The target is an Hpt domain-containing protein from Flavobacterium sp.: MAINYNLAKVFALADGDTDFVLKIARIFVEDVPKDLKELEKAIKQKKYEEAFLFAHKIKPSLELFGMLITHDDIILIESWAQLKGKRKEIAATFDSIKIQIGKAIKEIKKDYSIQ

The starting binder is a nanobody of 126 residues: QVQLVESGGGLVQPGGSLRLSCAASGSDSKINGVGWYRQAPGKQRELVAHISRKGRTDYADSVKGRFTISRDNAKNTVYLQMNSLKPEDTAVYYCNEGLAFSLGGTLTYFPLTDSWGQGTQVTVSS

Backbone model:
Amino acid sequence: MAINYNLAKVFALADGDTDFVLKIARIFVEDVPKDLKELEKAIKQKKYEEAFLFAHKIKPSLELFGMLITHDDIILIESWAQLKGKRKEIAATFDSIKIQIGKAIKEIKKDYSIQ
Amino acid sequence: QVQLVESGGGLVQPGGSLRLSCAASGSDSKINGVGWYRQAPGKQRELVAHISRKGRTDYADSVKGRFTISRDNAKNTVYLQMNSLKPEDTAVYYCNEGLAFSLGGTLTYFPLTDSWGQGTQVTVSS
Repeated sequence: MAINYNLAKVFALADGDTDFVLKIARIFVEDVPKDLKELEKAIKQKKYEEAFLFAHKIKPSLELFGMLITHDDIILIESWAQLKGKRKEIAATFDSIKIQIGKAIKEIKKDYSIQ
Repeated sequence: QVQLVESGGGLVQPGGSLRLSCAASGSDSKINGVGWYRQAPGKQRELVAHISRKGRTDYADSVKGRFTISRDNAKNTVYLQMNSLKPEDTAVYYCNEGLAFSLGGTLTYFPLTDSWGQGTQVTVSS
């Protein structure tokens, strides 16, 4: 039983096609870390429009993978970007997102035998 | 790694119709859900319609009642029948394999790849 993600919604949307679910899981594992790196860079550089766009891009993946706490945190990043906040206001939230996504990816790789 | 190729675009007058095709090329692999997307100049790409593997459909509000998405699994092809076309439908249309779902009342998508084809141009003009 996975603690940091849930693919029930993906299975339902894929009509129970386990091979397709595996393809979706591989994309999450490959793409979300790349988007997260771009988000981190945008936050450090106070590029608010880019930060919003990358947070917004990650958000559907978190919903699909049942990562509800991380999803709430990414919404805080979007709001911070829109309000043009200070980096110190969002640093802990971003660090939490990194940790939660890292844990989910580790579990997904183990559960689906992804390198 | 199924490659999808868009075709069927063209120039039509307002009120006209077009049928777009999204065909898998070079593969016998079955495709799952497929979305049709469009991008007008200066605008973000938006999901227009989606069909699941078993035929469940979802449409953007702007095209409901005018567009119909369908699939022929034997031919690994998905179609978008566009009726009652308006100038606002002018865009490059793309297809991509993936999922669609509602997030906070908004039709949202998860495409299987960030690689988009060349698309097919639809122009609705007098």

The site is mostly helical. Target residues Leu13, Phe20, Ile24, Ile27, Pro60 and Leu64 form a hydrophobic surface, bordered by Glu63 and a loop carrying Asp15 and Asp17. The nanobody covers the hydrophobic part with its CDR3 loop, while CDR1 and CDR2 meet the aspartates.

Numbering is sequential along each chain and follows no antibody scheme. Every substitution is in the binder. All structures and changes in binding described here are computed, not measured.

## Round 1

Problem: True or false: Ser52Leu/Gly98Arg/Asp114Ser would outperform the starting design.

Solution: False, it is predicted to underperform badly. Binder position 114 gives up its salt bridge to target Lys57, and neither Leu52 nor Arg98 finds a lasting contact. The binder's Asn32 and Lys54 also lose their hydrogen bonds to the aspartate loop. A new salt bridge from binder Glu97 to target Lys23 apparently cannot compensate.

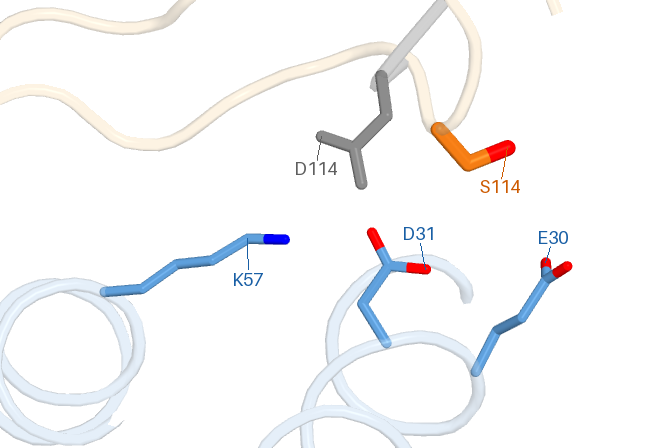
Asp114Ser near target Asp31 and Lys57, with the old side chain gray, the new one orange and target residues blue. These views use one predicted model apiece and draw its polar contacts as dashes; the text counts only contacts that most of the models share.

## Round 2

Problem: Does Phe101Ile/Thr108Val/Asp114Gly weaken or strengthen the binder's grip?

Solution: It greatly weakens the predicted grip. In the starting design, Phe101 rests against target Leu13, Pro60 and Leu64, Thr108 against Pro60, and Asp114 pairs with Lys57. The variant cannot be placed reliably, so blaming the lost ring or the lost charge is only an inference.

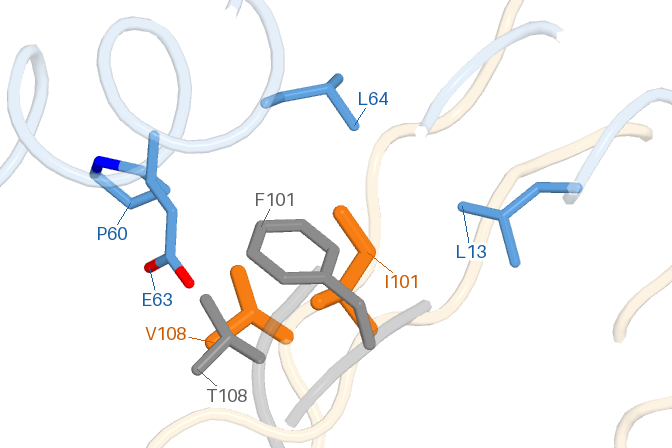
Phe101Ile/Thr108Val beside target Leu13, Pro60, Glu63 and Leu64.

## Round 3

Problem: If Arg56Gly/Phe101Pro/Leu103Ser were made, would you call the result a stronger or weaker binder?

Solution: Much weaker, by prediction, and with no dependable bound structure. Glycine cannot reproduce Arg56's salt bridge to target Asp15 or its hydrogen bond to the Leu13 backbone. Proline removes the ring at 101 and may distort CDR3, while serine replaces a leucine that lies against target Glu63.

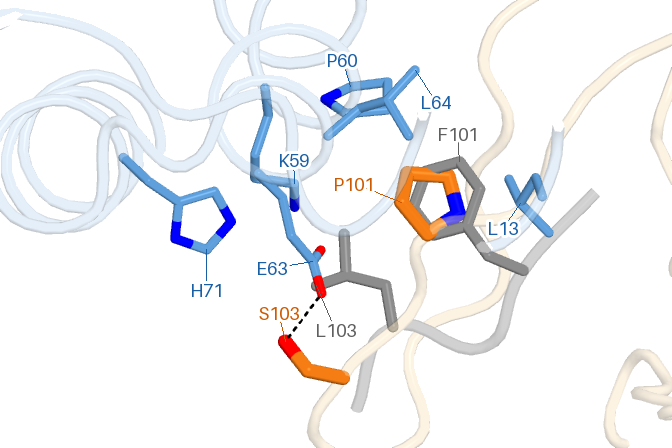
Phe101Pro/Leu103Ser with target Leu13, Pro60, Glu63 and Leu64.

## Round 4

Problem: Assess whether Lys54His/Phe101Val/Leu112Phe is likely to gain or lose affinity.

Solution: It is predicted to lose a great deal. Val101 still reaches target Leu13 but no longer Pro60 or Leu64, suggesting that it is too short. His54 lets go of target Asp15, and the binder's Arg56 loses its salt bridge there too. Phe112 touches the same residues that leucine does.

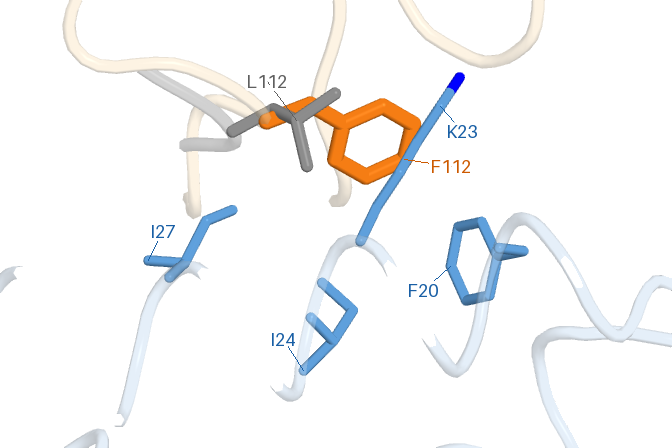
Leu112Phe against target Phe20, Lys23, Ile24 and Ile27.

## Round 5

Problem: Could Leu99Arg/Tyr109Thr/Leu112Ile boost binding?

Solution: No, predicted binding falls sharply. Leu99 sits among target Leu13, Ala14, Phe20, Ile24 and Leu64, where burying arginine's charge would probably be costly. Tyr109 only grazes the target, and Leu112Ile stays hydrophobic. Still, the variant has no trustworthy pose, and the three effects cannot be separated.

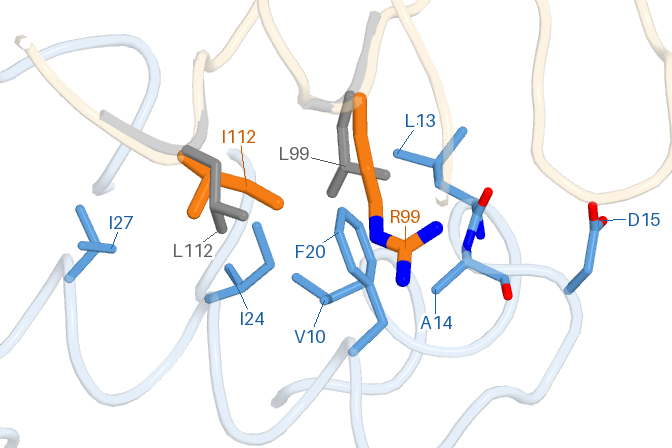
Leu99Arg/Leu112Ile laid onto the running best's pose, near target Leu13, Phe20 and Ile24.

## Round 6

Problem: True or false: Ser52Asn/Arg53Phe/Arg56Trp would outperform the running best.

Solution: False, it is expected to fall far behind. Ser52 makes little contact, but Arg53 and Arg56 form salt bridges to target Asp17 and Asp15, respectively. Aromatic side chains cannot supply those charges, which may explain why no convincing complex emerges.

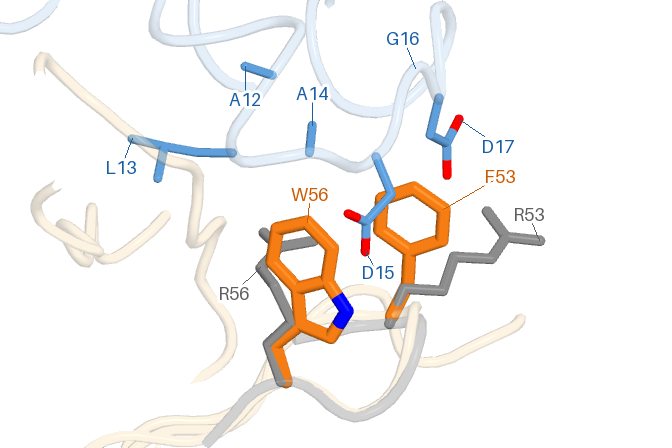
Arg53Phe/Arg56Trp laid onto the running best's pose, near target Leu13, Asp15 and Asp17.

## Round 7

Problem: Would Arg53Lys/Leu99Tyr/Thr108Leu loosen or tighten the hold on the target?

Solution: It loosens the modelled hold severely, and the new contacts are uncertain. Lysine retains the charge that Arg53 offers target Asp17, and leucine adds bulk where Thr108 meets target Pro60. Tyrosine's ring and hydroxyl may fit poorly in the hydrophobic space that Leu99 occupies.

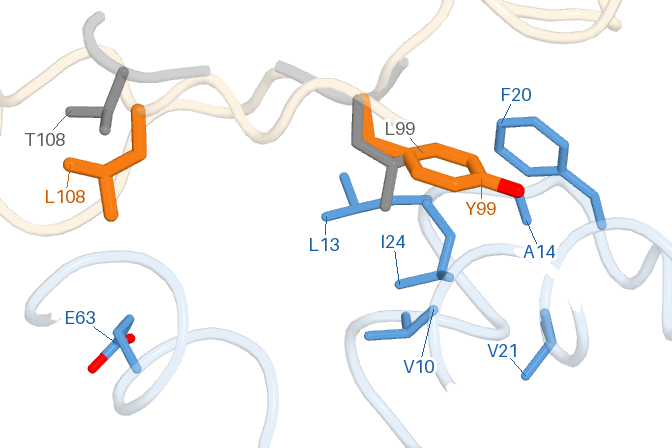
Leu99Tyr/Thr108Leu laid onto the running best's pose, with target Leu13, Phe20, Ile24 and Glu63.

## Round 8

Problem: With Leu99Ile/Phe101Trp/Leu103Ser, would you expect a stronger or weaker binder?

Solution: Stronger, according to the prediction. Trp101 keeps phenylalanine's contacts with target Leu13, Pro60 and Leu64 and extends to Lys9 and Glu63. Both Trp101 and Ser103 hydrogen-bond to that glutamate. A broad ring with a hydrogen-bond donor seems well suited to this boundary between oily and charged surface, although no substitution is tested alone.

Ile99 loses touch with target Ala14, and binder Asn32 drops its hydrogen bond to Asp17. All three substitutions carry forward as the running best.

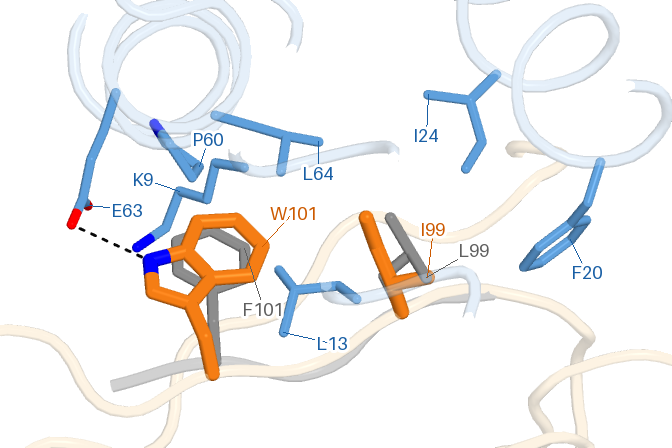
Leu99Ile/Phe101Trp among target Lys9, Leu13, Phe20, Pro60 and Glu63.

## Round 9

Problem: Is Arg56Lys/Ala100Val/Ser103Glu likely to gain or lose affinity?

Solution: A large loss is predicted. Glu103 replaces a hydrogen bond to target Glu63 with a neighboring negative charge, which probably repels it. Lys56, though still positive, keeps neither of arginine's links to target Asp15 and Leu13. Position 100 remains marginal to the interface.

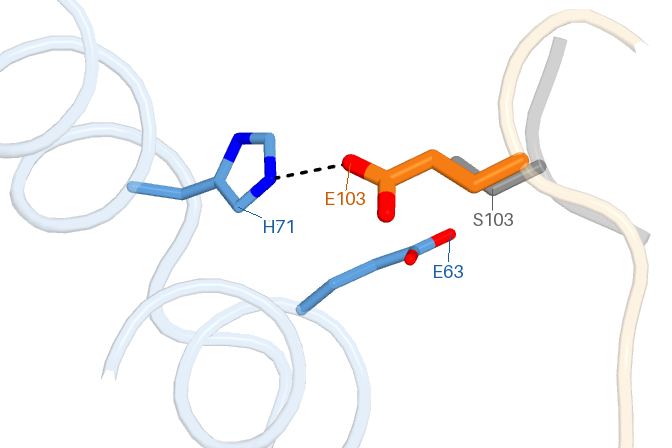
Ser103Glu beside target Glu63 and His71.

## Round 10

Problem: Could Ile99Tyr/Trp101Gln/Thr108Phe raise affinity for the target?

Solution: No, computed binding drops steeply, with no reliable pose to inspect. Glutamine lacks the broad face that Trp101 spreads over the target helices, and tyrosine may again crowd the space around position 99. Phe108 is also much larger than the threonine that meets target Pro60.

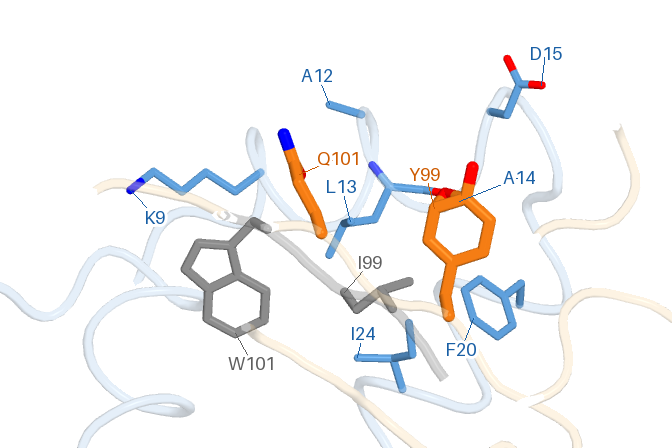
Ile99Tyr/Trp101Gln with target Lys9, Leu13, Phe20 and Ile24.

## Round 11

Problem: True or false: Gly33Ser/Ile99Leu/Ser102Arg would bind better than the running best.

Solution: True, it is predicted to bind better. Restored to leucine, position 99 adds target Val10 and Ala14 to isoleucine's contacts, and binder Asn32 regains its hydrogen bond to Asp17. Some CDR2 links go, including Arg53's salt bridge to that aspartate.

Ser33 only brushes the target and Arg102 makes no consistent contact, so leucine's fit is a plausible explanation, though an unproven one. This variant becomes the running best.

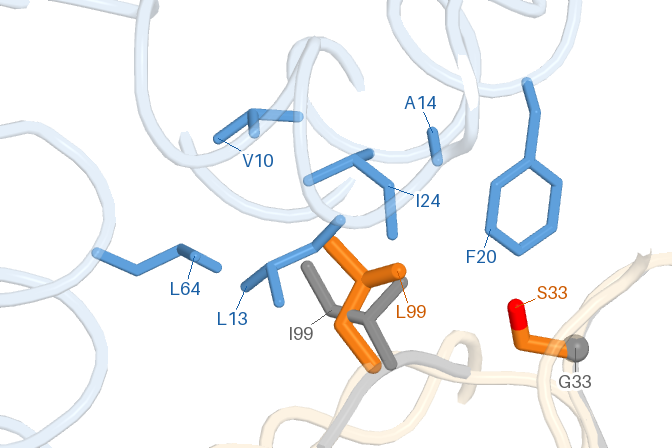
Gly33Ser/Ile99Leu near target Val10, Leu13, Ala14 and Phe20.

## Round 12

Problem: Does Ser52Asn/Ala100Leu/Phe110Leu weaken or strengthen the grip?

Solution: It weakens the predicted grip by a wide margin. Phe110 nestles against target Ile24, Ile27, Phe28, Ser61 and Leu64, whereas Leu110 meets only Pro60. Positions 52 and 100 hardly engage the target before or after, so the missing ring is the leading suspect.

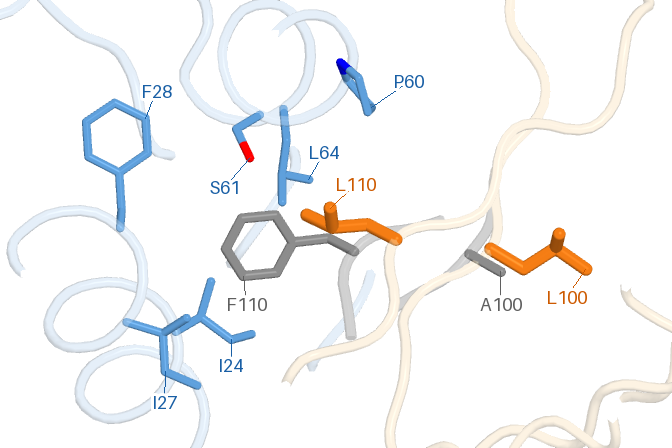
Ala100Leu/Phe110Leu with target Ile24, Ile27, Phe28, Pro60 and Leu64.

## Round 13

Problem: If Lys54Ser/Arg56Leu/Leu112Phe were made, would the binder be stronger or weaker?

Solution: Weaker, as modelled. Ser54 and Leu56 both disengage from target Asp15, giving up a backbone hydrogen bond and a salt bridge. Phe112 adds contact with target Ile27, and binder Arg53 pairs with Asp17 again, but these gains appear too small to cover the losses.

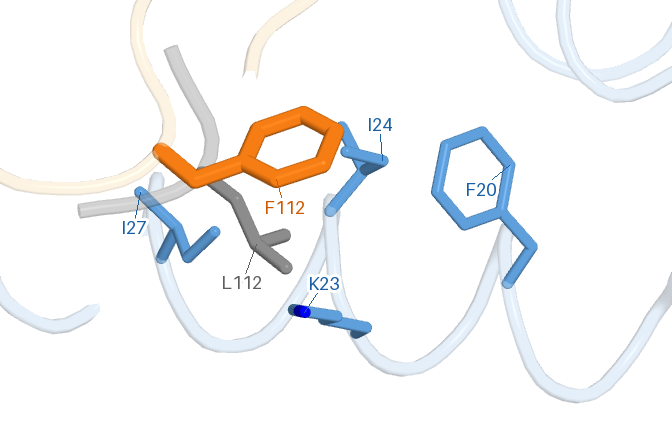
Leu112Phe beside target Phe20, Lys23, Ile24 and Ile27.

## Round 14

Problem: Assess whether Ser52Val/Leu99Glu/Leu112Tyr stands to gain or lose affinity.

Solution: It is expected to lose heavily. Its placement is unresolved, but glutamate would bring a charge into Leu99's hydrophobic surroundings, as arginine would in round 5. Tyr112 might also disturb leucine's fit against target Phe20, Lys23 and Ile24. Ser52 has little contact to lose.

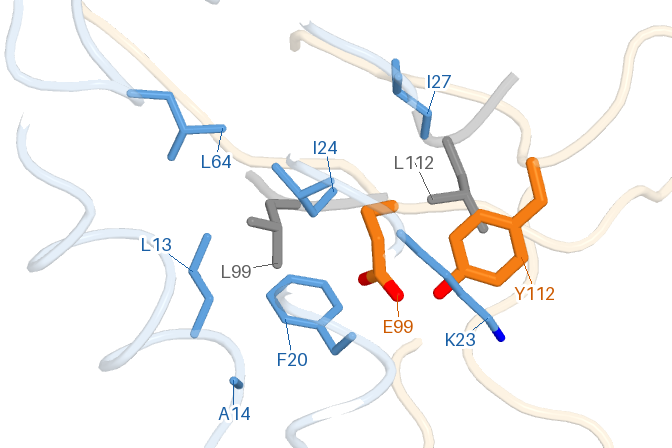
Leu99Glu/Leu112Tyr among target Leu13, Phe20, Lys23 and Ile24.

## Round 15

Problem: Could Asn32Phe/Ser103Arg/Asp114Trp improve binding?

Solution: No, predicted binding stays about level. Phe32 trades a hydrogen bond to target Asp17 for wider packing across Asp17, Asp19, Phe20 and Lys23. Arg103 forms a salt bridge with target Glu63 and reaches His71. Trp114 removes a like charge near target Asp31, but turns the Lys57 salt bridge into simple packing. Gains and losses may cancel, and the running best is unchanged.

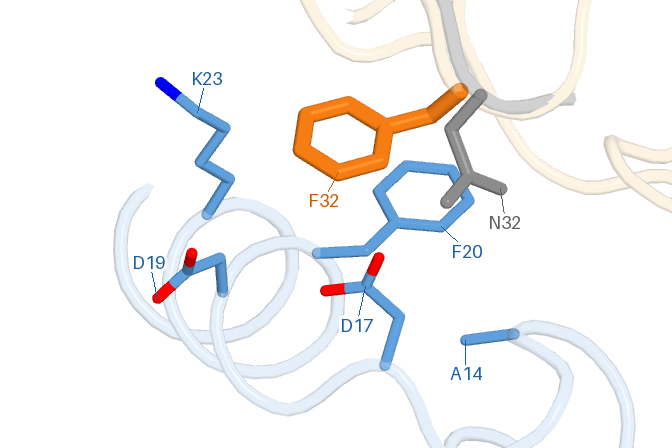
Asn32Phe near target Asp17, Asp19, Phe20 and Lys23.

## Round 16

Problem: True or false: Leu99Trp/Tyr109Asp/Phe110Trp would beat the running best.

Solution: False, its predicted binding is far poorer. The contacts do not readily explain this. Trp99 keeps all of leucine's partners, Asp109 stays peripheral, and Trp110 swaps target Phe28 for Pro60 while hydrogen-bonding to Ser61. The binder's Lys54, Glu97 and Thr108 lose interactions, so the bulkier rings may be unsettling the wider fit.

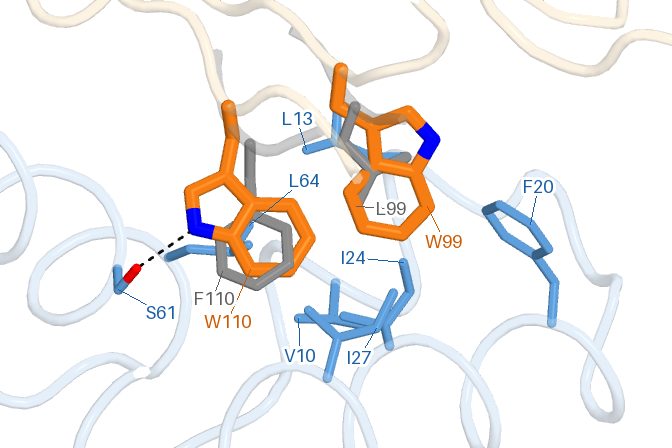
Leu99Trp/Phe110Trp against target Leu13, Phe20, Ile24, Ser61 and Leu64.

## Round 17

Problem: Would you say Lys54Arg/Tyr109Met/Leu112Val weakens or strengthens the hold?

Solution: It weakens the computed hold. Arg54 still lies against target Asp15 but lacks the backbone hydrogen bond, and Met109 loses a glancing contact with target Pro60. Val112 keeps leucine's partners, though the shorter side chain may fit them less snugly.

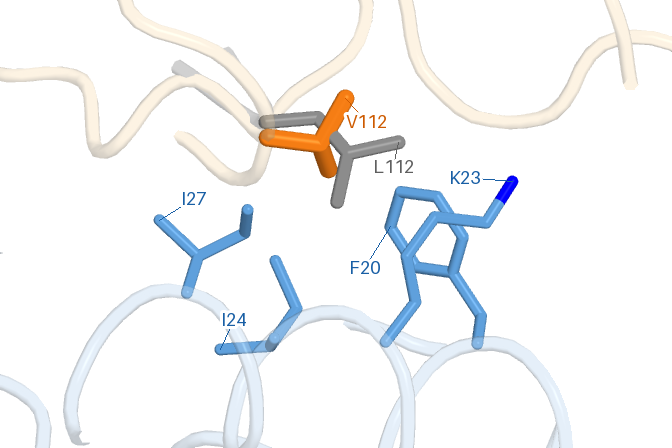
Leu112Val next to target Phe20, Lys23, Ile24 and Ile27.

## Round 18

Problem: Would Ser33Asp/Arg53Tyr/Arg56Pro make a stronger or weaker binder?

Solution: A weaker one, by prediction. Replacing the two arginines removes their hydrogen bond and salt bridge to target Asp15, while Asp33 sets a charge against the target's hydrophobic Phe20. The binder's Lys30 and Lys54 form new salt bridges to the aspartate loop, perhaps softening the loss.

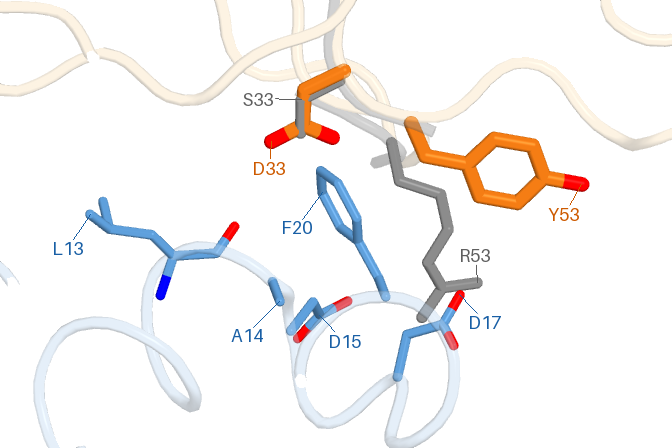
Ser33Asp/Arg53Tyr with target Leu13, Asp15, Asp17 and Phe20.

## What the target wants

The best design overall comes from round 11: QVQLVESGGGLVQPGGSLRLSCAASGSDSKINSVGWYRQAPGKQRELVAHISRKGRTDYADSVKGRFTISRDNAKNTVYLQMNSLKPEDTAVYYCNEGLAWRSGGTLTYFPLTDSWGQGTQVTVSS

It differs from the start by Gly33Ser/Phe101Trp/Ser102Arg/Leu103Ser and is predicted to bind far better, with a confidently modelled interface.

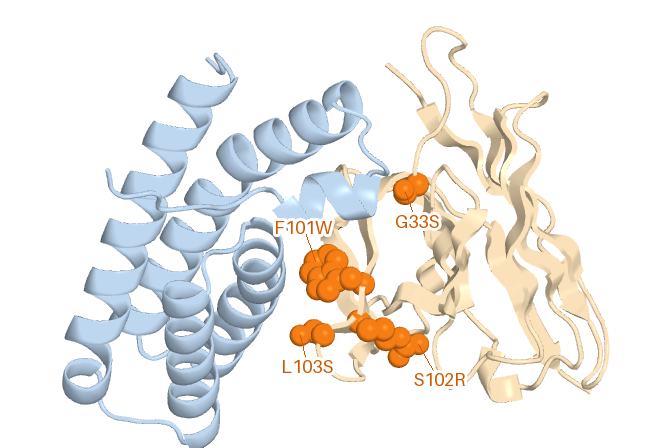
The whole final complex, with the target pale blue, the binder pale orange and side chains that differ from the start as orange spheres.

Because substitutions come in groups, the preference at each position is an inference. The predictions favor a hydrophobic CDR3 core, with Leu99 among target Leu13, Phe20 and Ile24, Phe110 against target Ile27, Phe28 and Leu64, and Leu112 alongside. At the edge, they favor binder Trp101 reaching from the hydrophobic surface to target Glu63, and a hydrogen-bond donor at 103, either serine or possibly arginine. Facing the target's aspartate loop, they favor keeping the positive CDR2 trio of Arg53, Lys54 and Arg56.

The same predictions argue against charged or aromatic side chains at binder position 99, smaller ones at 101, leucine or tryptophan at 110, an acid at 103, and stripping positive charge from CDR2.